Q: The target is an ArnR1-like winged helix-turn-helix domain-containing protein from unclassified Candidatus Bathyarchaeota.

Target sequence: MREDIPISERVLQTLHNLCATAPDLARRSEELARFLQLDMAEVERILEEYGCEGYVECYTNAEGGKRFYLTGKGIIKVCALFT

Starting nanobody, numbered sequentially along the chain: QVQLVESGGGLVQAGGSLRLSCAASGSISGIDVLGWYRQAPGKERELVAAIIVRNDEPYYADSVKGRFTISRDNAKNTVYLQMNSLKPEDTAVYYCAAHDLGLFRAYWGQGTQVTVSS

Predicted structure:
């Protein structure tokens, strides 16, 4: 994992590393913030921006919690981070 | 380990079609994305098309949408790129790639030349 990449791209890599690649595998923002050692508000802002770009989707479970996972477009973007 | 072998390249007139094949051998179970890239002389390698292994969801670069189709034959571990309505700007070496995103590793084929003449 490249440590010199922008923090926003590290969020995408982390979703992949936690296998958050389908609705039933979606992860909460607080879990991502804990893994990245970042403020949850910063992580949520990044996730919302990626959602607007189509890289991330939000899934809300029956209990009302929001969870996030990579779309196919997001998975392809993570591919571009290594060769 | 995954080994990739491309075939199907060649010389074709503009407006023509070619179908590229990429045969994968070895363990493909850890591969998340299969894709086609191309590199023209003096240019950077660019993604052309990709397919998500889990659900066969395709992705295409804007320059090829509507003309190229990526597909897969799971029984033969083969990925295809059907290229229609070819243009001289499609001239490049085309590479098959397999991405293991969990290991941050890509496997590459040797490349196959596609030349589109006017």
């Amino acid at each position: 994992m490249r440590e010199d990449i922008p923090i926003s791209e590290r969020v995408l890599q982390t979703l992949h590393n936690l296998c958050a690649t389908a609705p039933d595998l979606a992860r909460r923002s607080e879990e991502l913030a804990r893994f990245l050692q970042l403020d949850m508000a910063e992580v949520e802002r990044i996730l919302e921006e990626y959602g607007c770009e189509g890289y991330v989707e939000c899934y809300t479970n029956a209990e009302g919690g929001k969870r996030f996972y990579l779309t196919g477009k997001g998975i392809i973007k993570v591919c571009a981070l290594f060769t | 380990q995954v080994q990739l072998v491309e075939s199907g390249g060649g010389l074709v007139q503009a407006g023509g079609s070619l179908r590229l094949s990429c045969a994968a051998s070895g363990s493909i179970s850890g591969i998340d994305v299969l894709g086609w890239y191309r590199q023209a002389p003096g240019k950077e390698r660019e993604l052309v098309a990709a397919i998500i292994v889990r659900n066969d969801e395709p992705y295409y670069a804007d320059s090829v949408k509507g003309r190229f189709t990526i597909s897969r034959d799971n029984a033969k571990n083969t990925v295809y790129l059907q290229m229609n309505s070819l243009k001289p700007e499609d001239t490049a070496v085309y590479y098959c790639a397999a991405h293991d995103l969990g290991l941050f590793r890509a496997y590459w084929g040797q490349g196959t030349q596609v030349t589109v003449s006017s």

A: Everything that follows about structure and binding is predicted by computation, not measured.

Q: The first step is L to Q at position 101, in the binder's CDR3. The starting design has no reliable placement on the target, so the leucine has no known partners. What happens?

A: The substitution is disfavored by the calculation. The placement remains uncertain with glutamine, so contacts cannot explain the result. The starting design stays.

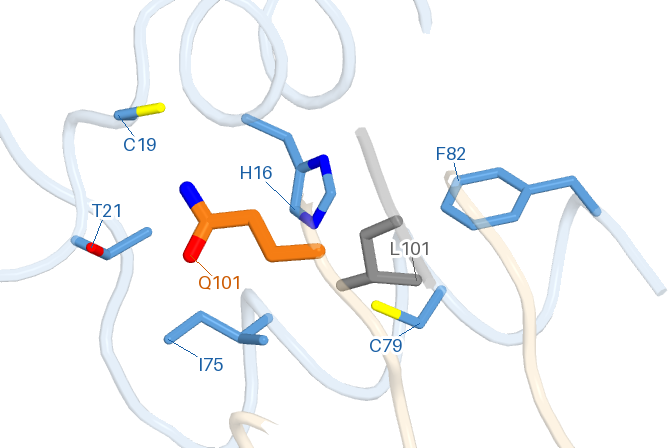
L to Q at position 101 near target H16, I75, C79 and F82, with the old side chain gray, the new one orange and target residues blue. These views use one predicted model apiece and draw its polar contacts as dashes; some don't hold up in repeat predictions, and the text doesn't count them.

Q: What about L to I at position 101, replacing that same leucine?

A: Predicted binding is improved, and this becomes the best design so far. The binder now has a defined placement: I101 hydrogen-bonds through its backbone to target Q13 and rests against Q13, H16, V78 and C79. Isoleucine is hydrophobic like leucine but branches closer to the backbone, which may steady the loop against this partly nonpolar patch.

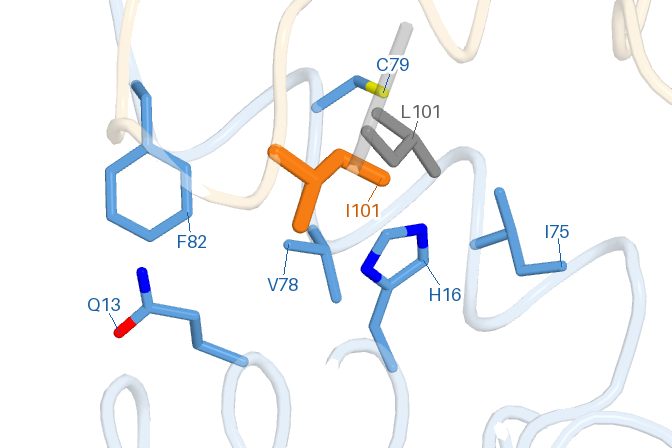
L to I at position 101, with target Q13, H16, V78 and C79.

Q: Next is R to K at position 54, in CDR2. The arginine only grazes target T21. Does it matter?

A: Predicted binding is essentially unchanged, and R54 stays. The lysine hydrogen-bonds to T21, and binder A50 and I52 reach target I76, but these contacts bring no clear benefit. Both side chains are long and positively charged, so they may be interchangeable here.

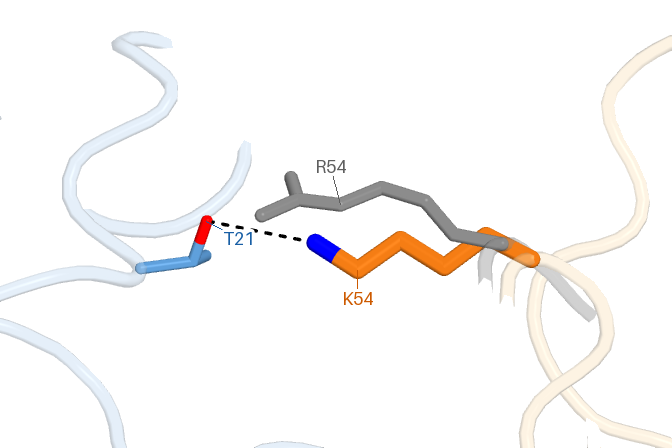
R to K at position 54, with target T21.

Q: Also in CDR2, Y59 lies against target G72, K73 and I76. How does Y to W at position 59 fare?

A: It performs about equally in silico and is not kept. Tryptophan retains only the contact with I76, which suggests that the exact fit of this ring is not critical.

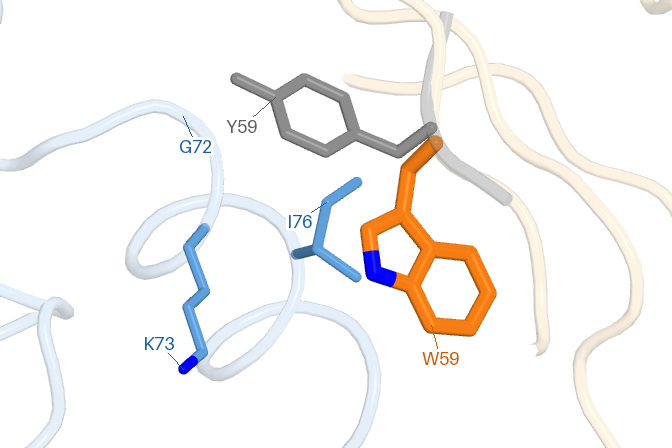
Y to W at position 59, with target G72, K73 and I76.

Q: Now two CDR3 substitutions come together: G to T at position 102 and F to L at position 104. The glycine's backbone hydrogen-bonds to target Q13, and the phenylalanine touches I5, Q13 and F82. What is the result?

A: The pair is favored by the calculation, and both are carried forward. T102 keeps the backbone bond and adds a hydrogen bond to target N17. L104 keeps the phenylalanine's partners and also reaches R2. Threonine offers a hydroxyl and restrains the loop more than glycine, while leucine may fit the nonpolar patch more easily, but neither can be credited alone.

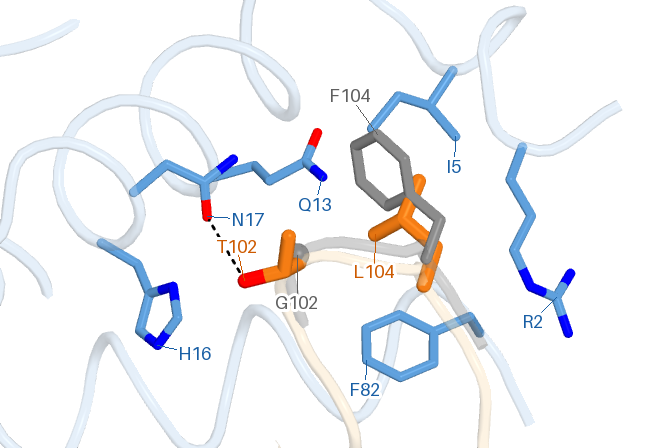
G to T at position 102 and F to L at position 104, with target R2, I5, Q13, N17 and F82.

Q: I101 now has its backbone bond to target Q13 and sits against H16, V78 and C79. What does I to L at position 101 do in this setting?

A: It underperforms in silico, so isoleucine stays. Leucine keeps all those contacts and even adds target I75 and F82, so the contacts do not explain the drop. Touching more residues need not mean fitting better.

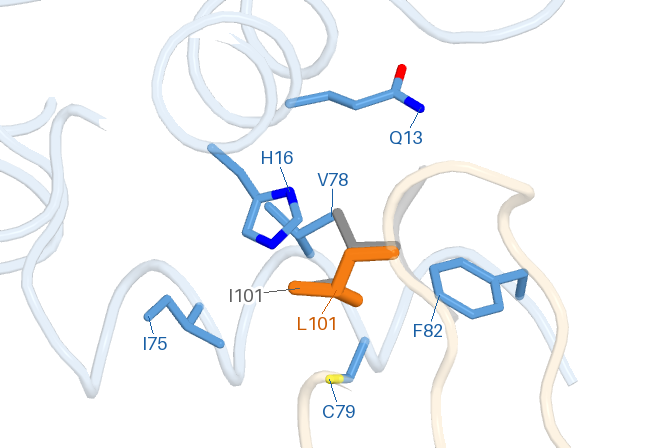
I to L at position 101, with target Q13, H16, I75, V78, C79 and F82.

Q: And Y to F at position 59, where the tyrosine still meets target G72, K73 and I76?

A: The calculation sees no real difference, and tyrosine is retained. Phenylalanine covers the same residues, so the hydroxyl appears dispensable.

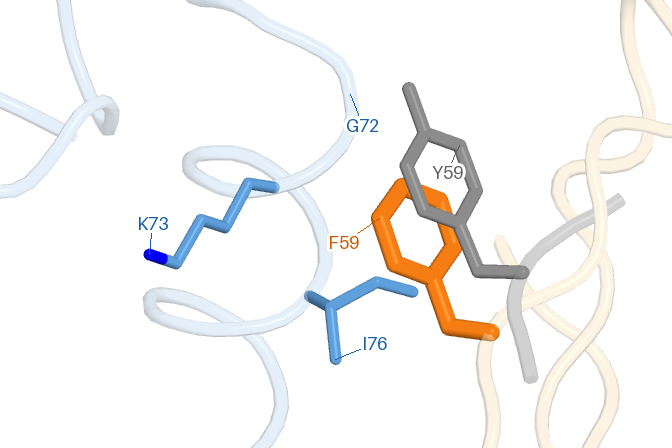
Y to F at position 59, with target G72, K73 and I76.

Q: In CDR3, H99 contacts target C79 and F82. What comes of H to I at position 99?

A: Predicted binding is greatly improved, making this the best design so far. I99 has the same partners, but the framework shifts its contacts. Binder Y37 gains a hydrogen bond to the backbone of target C79 and leans on F82, and binder R45 meets T83. Meanwhile, binder I101 leaves C79 and W108 leaves T83. A hydrophobic side chain probably suits the nonpolar C79 and F82 better than a polar ring, and may let the framework settle closer.

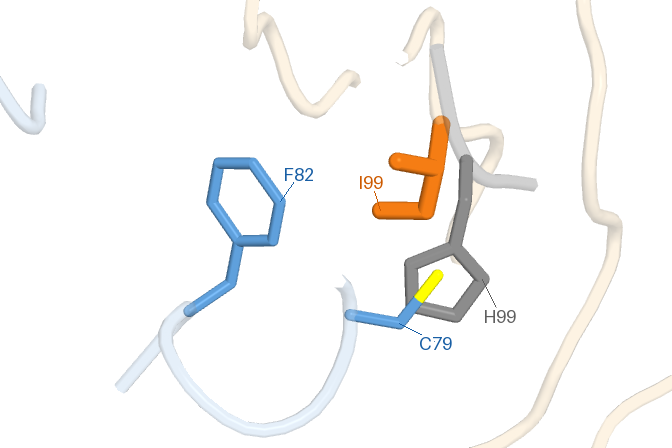
H to I at position 99, with target C79 and F82.

Q: The next step combines D to S at position 32, in CDR1, with A to T at position 106, in CDR3. The aspartate touches and hydrogen-bonds to target H16, and the alanine sits against F82. How do they do?

A: Together they are strongly disfavored by the calculation, and neither is kept. The binder can no longer be placed reliably. Serine may be too short to reach H16, or threonine may crowd F82; this step cannot separate the two.

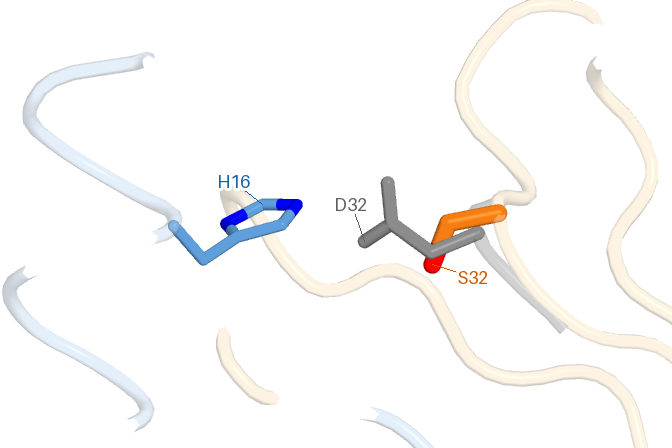
D to S at position 32 beside target H16, with the variant laid onto the earlier design's pose.

Q: What about I to T at position 28, a CDR1 residue with no consistent target contact?

A: It leaves predicted binding about where it was and is not adopted. Threonine makes no lasting contact either, so this position probably lies outside the interface.

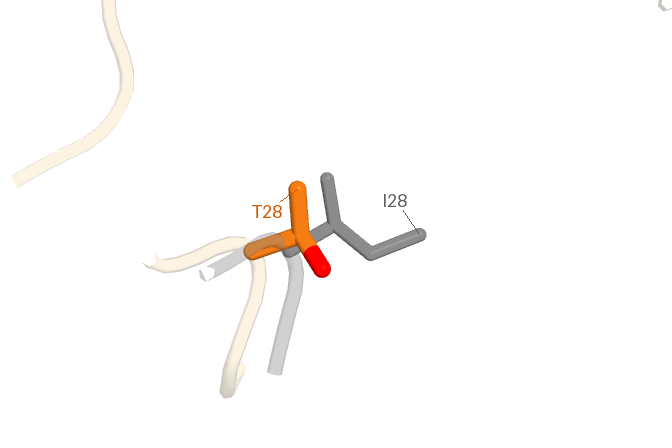
I to T at position 28, with no target residue close enough to draw.

Q: Suppose I to T at position 28 comes with Y to F at position 59. I28 is away from the target, while Y59 touches target G72, K73 and I76 and now also hydrogen-bonds to the K73 backbone. What then?

A: The pair is expected neither to help nor to hurt, so the best design so far stands. T28 stays clear of the target. F59 keeps the ring contacts but cannot form the hydrogen bond, which seems to contribute little.

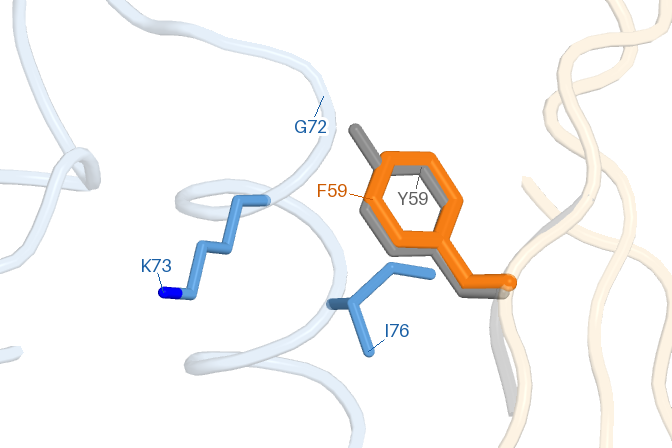
Y to F at position 59, with target G72, K73 and I76.

Q: T102 hydrogen-bonds to target N17 and, through its backbone, to Q13. How does T to I at position 102 turn out?

A: Predicted binding is sharply reduced, and threonine stays. No dependable placement remains. Isoleucine branches like threonine but is larger and lacks the hydroxyl, so it probably puts nonpolar bulk against polar residues. Since glycine allowed a defined placement earlier, that bulk may matter as much as the missing hydroxyl.

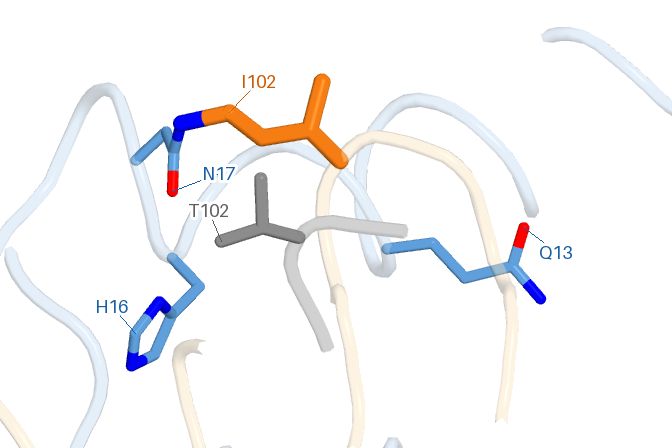
T to I at position 102, with target Q13, H16 and N17.

Q: Now Y to F at position 59 is paired with I to L at position 101. Y59 has its ring contacts and its bond to target K73; I101 has its backbone bond to Q13 and touches H16, I75 and V78. What is predicted?

A: The variant roughly ties with the best design so far and is set aside. L101 keeps the isoleucine's contacts, and F59 loses only the hydrogen bond. Nearby, binder T102 trades its bond to target N17 for one to H16, and binder D32 loses its bond to H16. Leucine appears more tolerable in this setting than earlier, though the contacts do not show why.

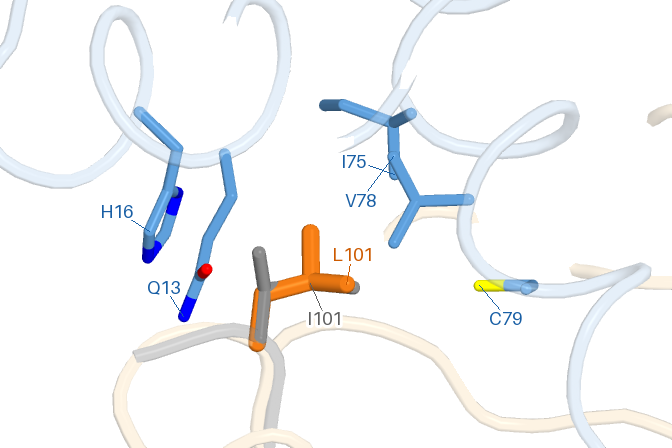
I to L at position 101, with target Q13, H16, I75, V78 and C79.

Q: What if I to L at position 101, starting from those same contacts, comes with P to L at position 58, a CDR2 residue that makes no regular contact with the target?

A: Predicted binding is effectively the same, and neither is carried forward. L58 stays off the target, and L101 matches the isoleucine's contacts. Binder T102 again takes over the bond to target H16 from D32. Binder I52 and R54 pick up target I76 and T21, while Y59 loses G72 and its bond to K73. These gains and losses may offset each other.

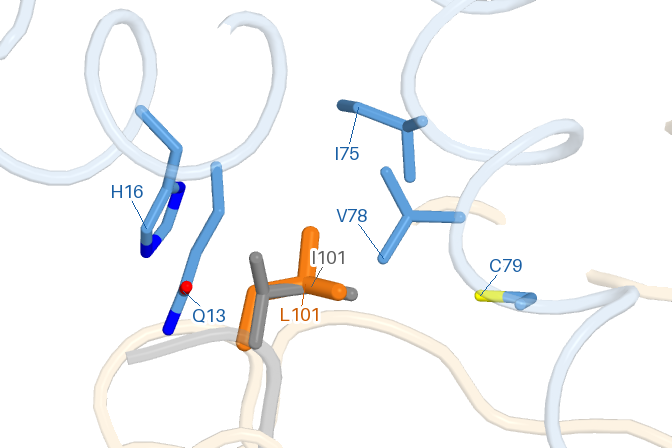
I to L at position 101 in the variant also changed at position 58, with target Q13, H16, I75, V78 and C79.

Q: In CDR1, V33 rests against target C79. What is the effect of V to S at position 33?

A: It is expected to hurt badly, so valine remains. The model loses any convincing placement for the binder. Serine is smaller and polar, so it probably leaves the nonpolar surface around C79 poorly covered.

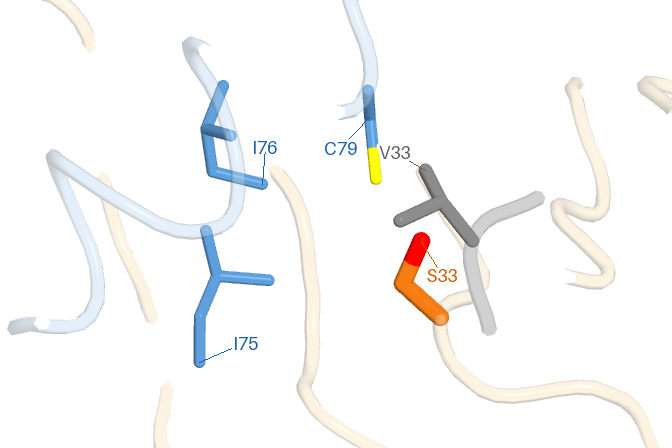
V to S at position 33, with target I75, I76 and C79.

Q: Next come I to L at position 99 and L to F at position 104. I99 contacts target C79 and F82, and L104 contacts I5, Q13 and F82. How does that compare?

A: It underperforms by a wide margin in silico, and both are dropped. L99 keeps its partners, while F104 meets target R2, I5, L81 and F82 but leaves Q13. The binder shifts: its L47 reaches target I76 and C79, and its Y59 reaches I75, but the D32 bond to H16, the Y37 contact with F82 and the R45 contact with T83 disappear. Both substitutions are hydrophobic, so shape is the likely issue, though either could be responsible.

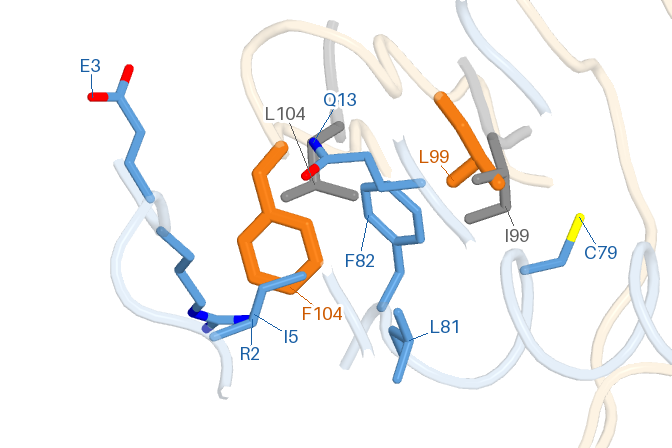
I to L at position 99 and L to F at position 104, with target R2, I5, Q13, C79, L81 and F82.

Q: And L to A at position 104, replacing that leucine against target I5, Q13 and F82?

A: The calculation strongly disfavors it, and leucine stays. Alanine reaches only F82. Binder T102 loses its backbone bond to target Q13, Y37 leaves F82 and R45 leaves T83, while I52 and I101 gain contacts with target I76 and C79. A methyl group is probably too small to fill the space between I5 and F82, loosening the neighboring contacts.

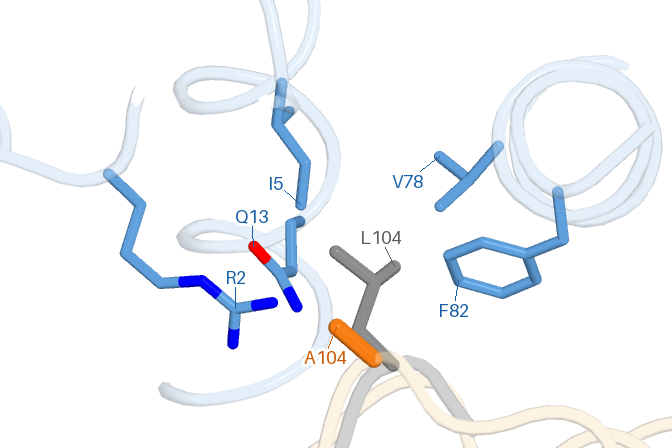
L to A at position 104, with target I5, Q13 and F82.

Q: D32 lies against target H16 and hydrogen-bonds to it. What happens with D to L at position 32?

A: Predicted binding is much reduced, so aspartate is kept. The binder's placement becomes uncertain. Leucine can neither accept a hydrogen bond nor offer a negative charge. Because the D32 bond vanished at little cost in the paired steps with L101, the trouble may be nonpolar bulk beside H16 more than the loss of that bond.

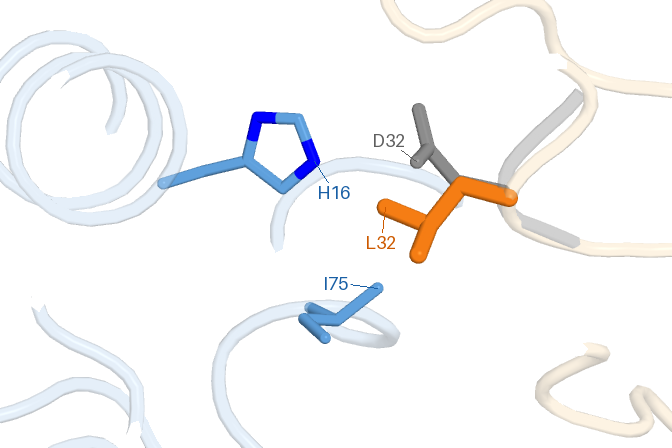
D to L at position 32 near target H16 and I75, with the variant laid onto the earlier design's pose.

Q: Which design comes out best overall?

A: The one with H to I at position 99, L to I at position 101, G to T at position 102 and F to L at position 104, all in CDR3. It far outperforms the start in silico, although its predicted interface is only moderately confident.

Final sequence: QVQLVESGGGLVQAGGSLRLSCAASGSISGIDVLGWYRQAPGKERELVAAIIVRNDEPYYADSVKGRFTISRDNAKNTVYLQMNSLKPEDTAVYYCAAIDITLLRAYWGQGTQVTVSS

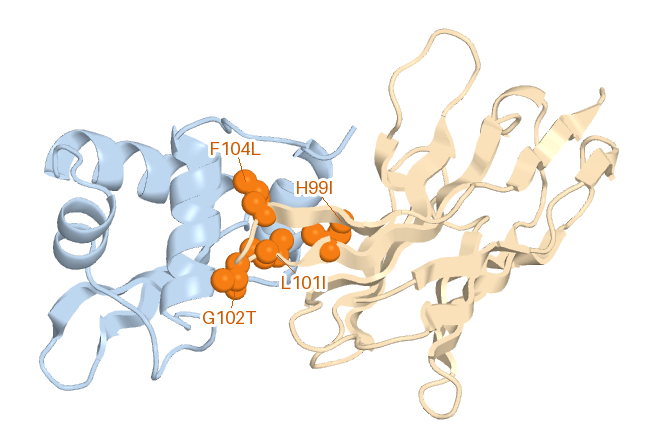
The whole final complex, with the target pale blue, the binder pale orange and the side chains that differ from the start as orange spheres.

Q: What does this target want from a binder?

A: The predictions favor well-shaped hydrophobic side chains over the target's I75, V78, C79 and F82, extending to I5. On the binder, that means valine at 33, isoleucine at 99, leucine at 104 and isoleucine at 101, where leucine is tolerated in some settings. Binder A106, Y37 and W108 also surround F82, R45 meets T83, and I52 covers G72 and I75, though none of these is tested alone.

Beside target Q13, H16 and N17, the predictions favor small polar side chains, with aspartate at 32 and threonine at 102, along with backbone hydrogen bonds from 101 and 102 to Q13. Position 59 accepts each aromatic ring tried, and the substitutions at 28, 54 and 58 make little apparent difference.

The predictions argue against nonpolar bulk at 32 or 102, polar residues at 33, 99 or 101, and shrinking 104 to alanine. They favor matching shape and polarity to each patch over simply adding contacts.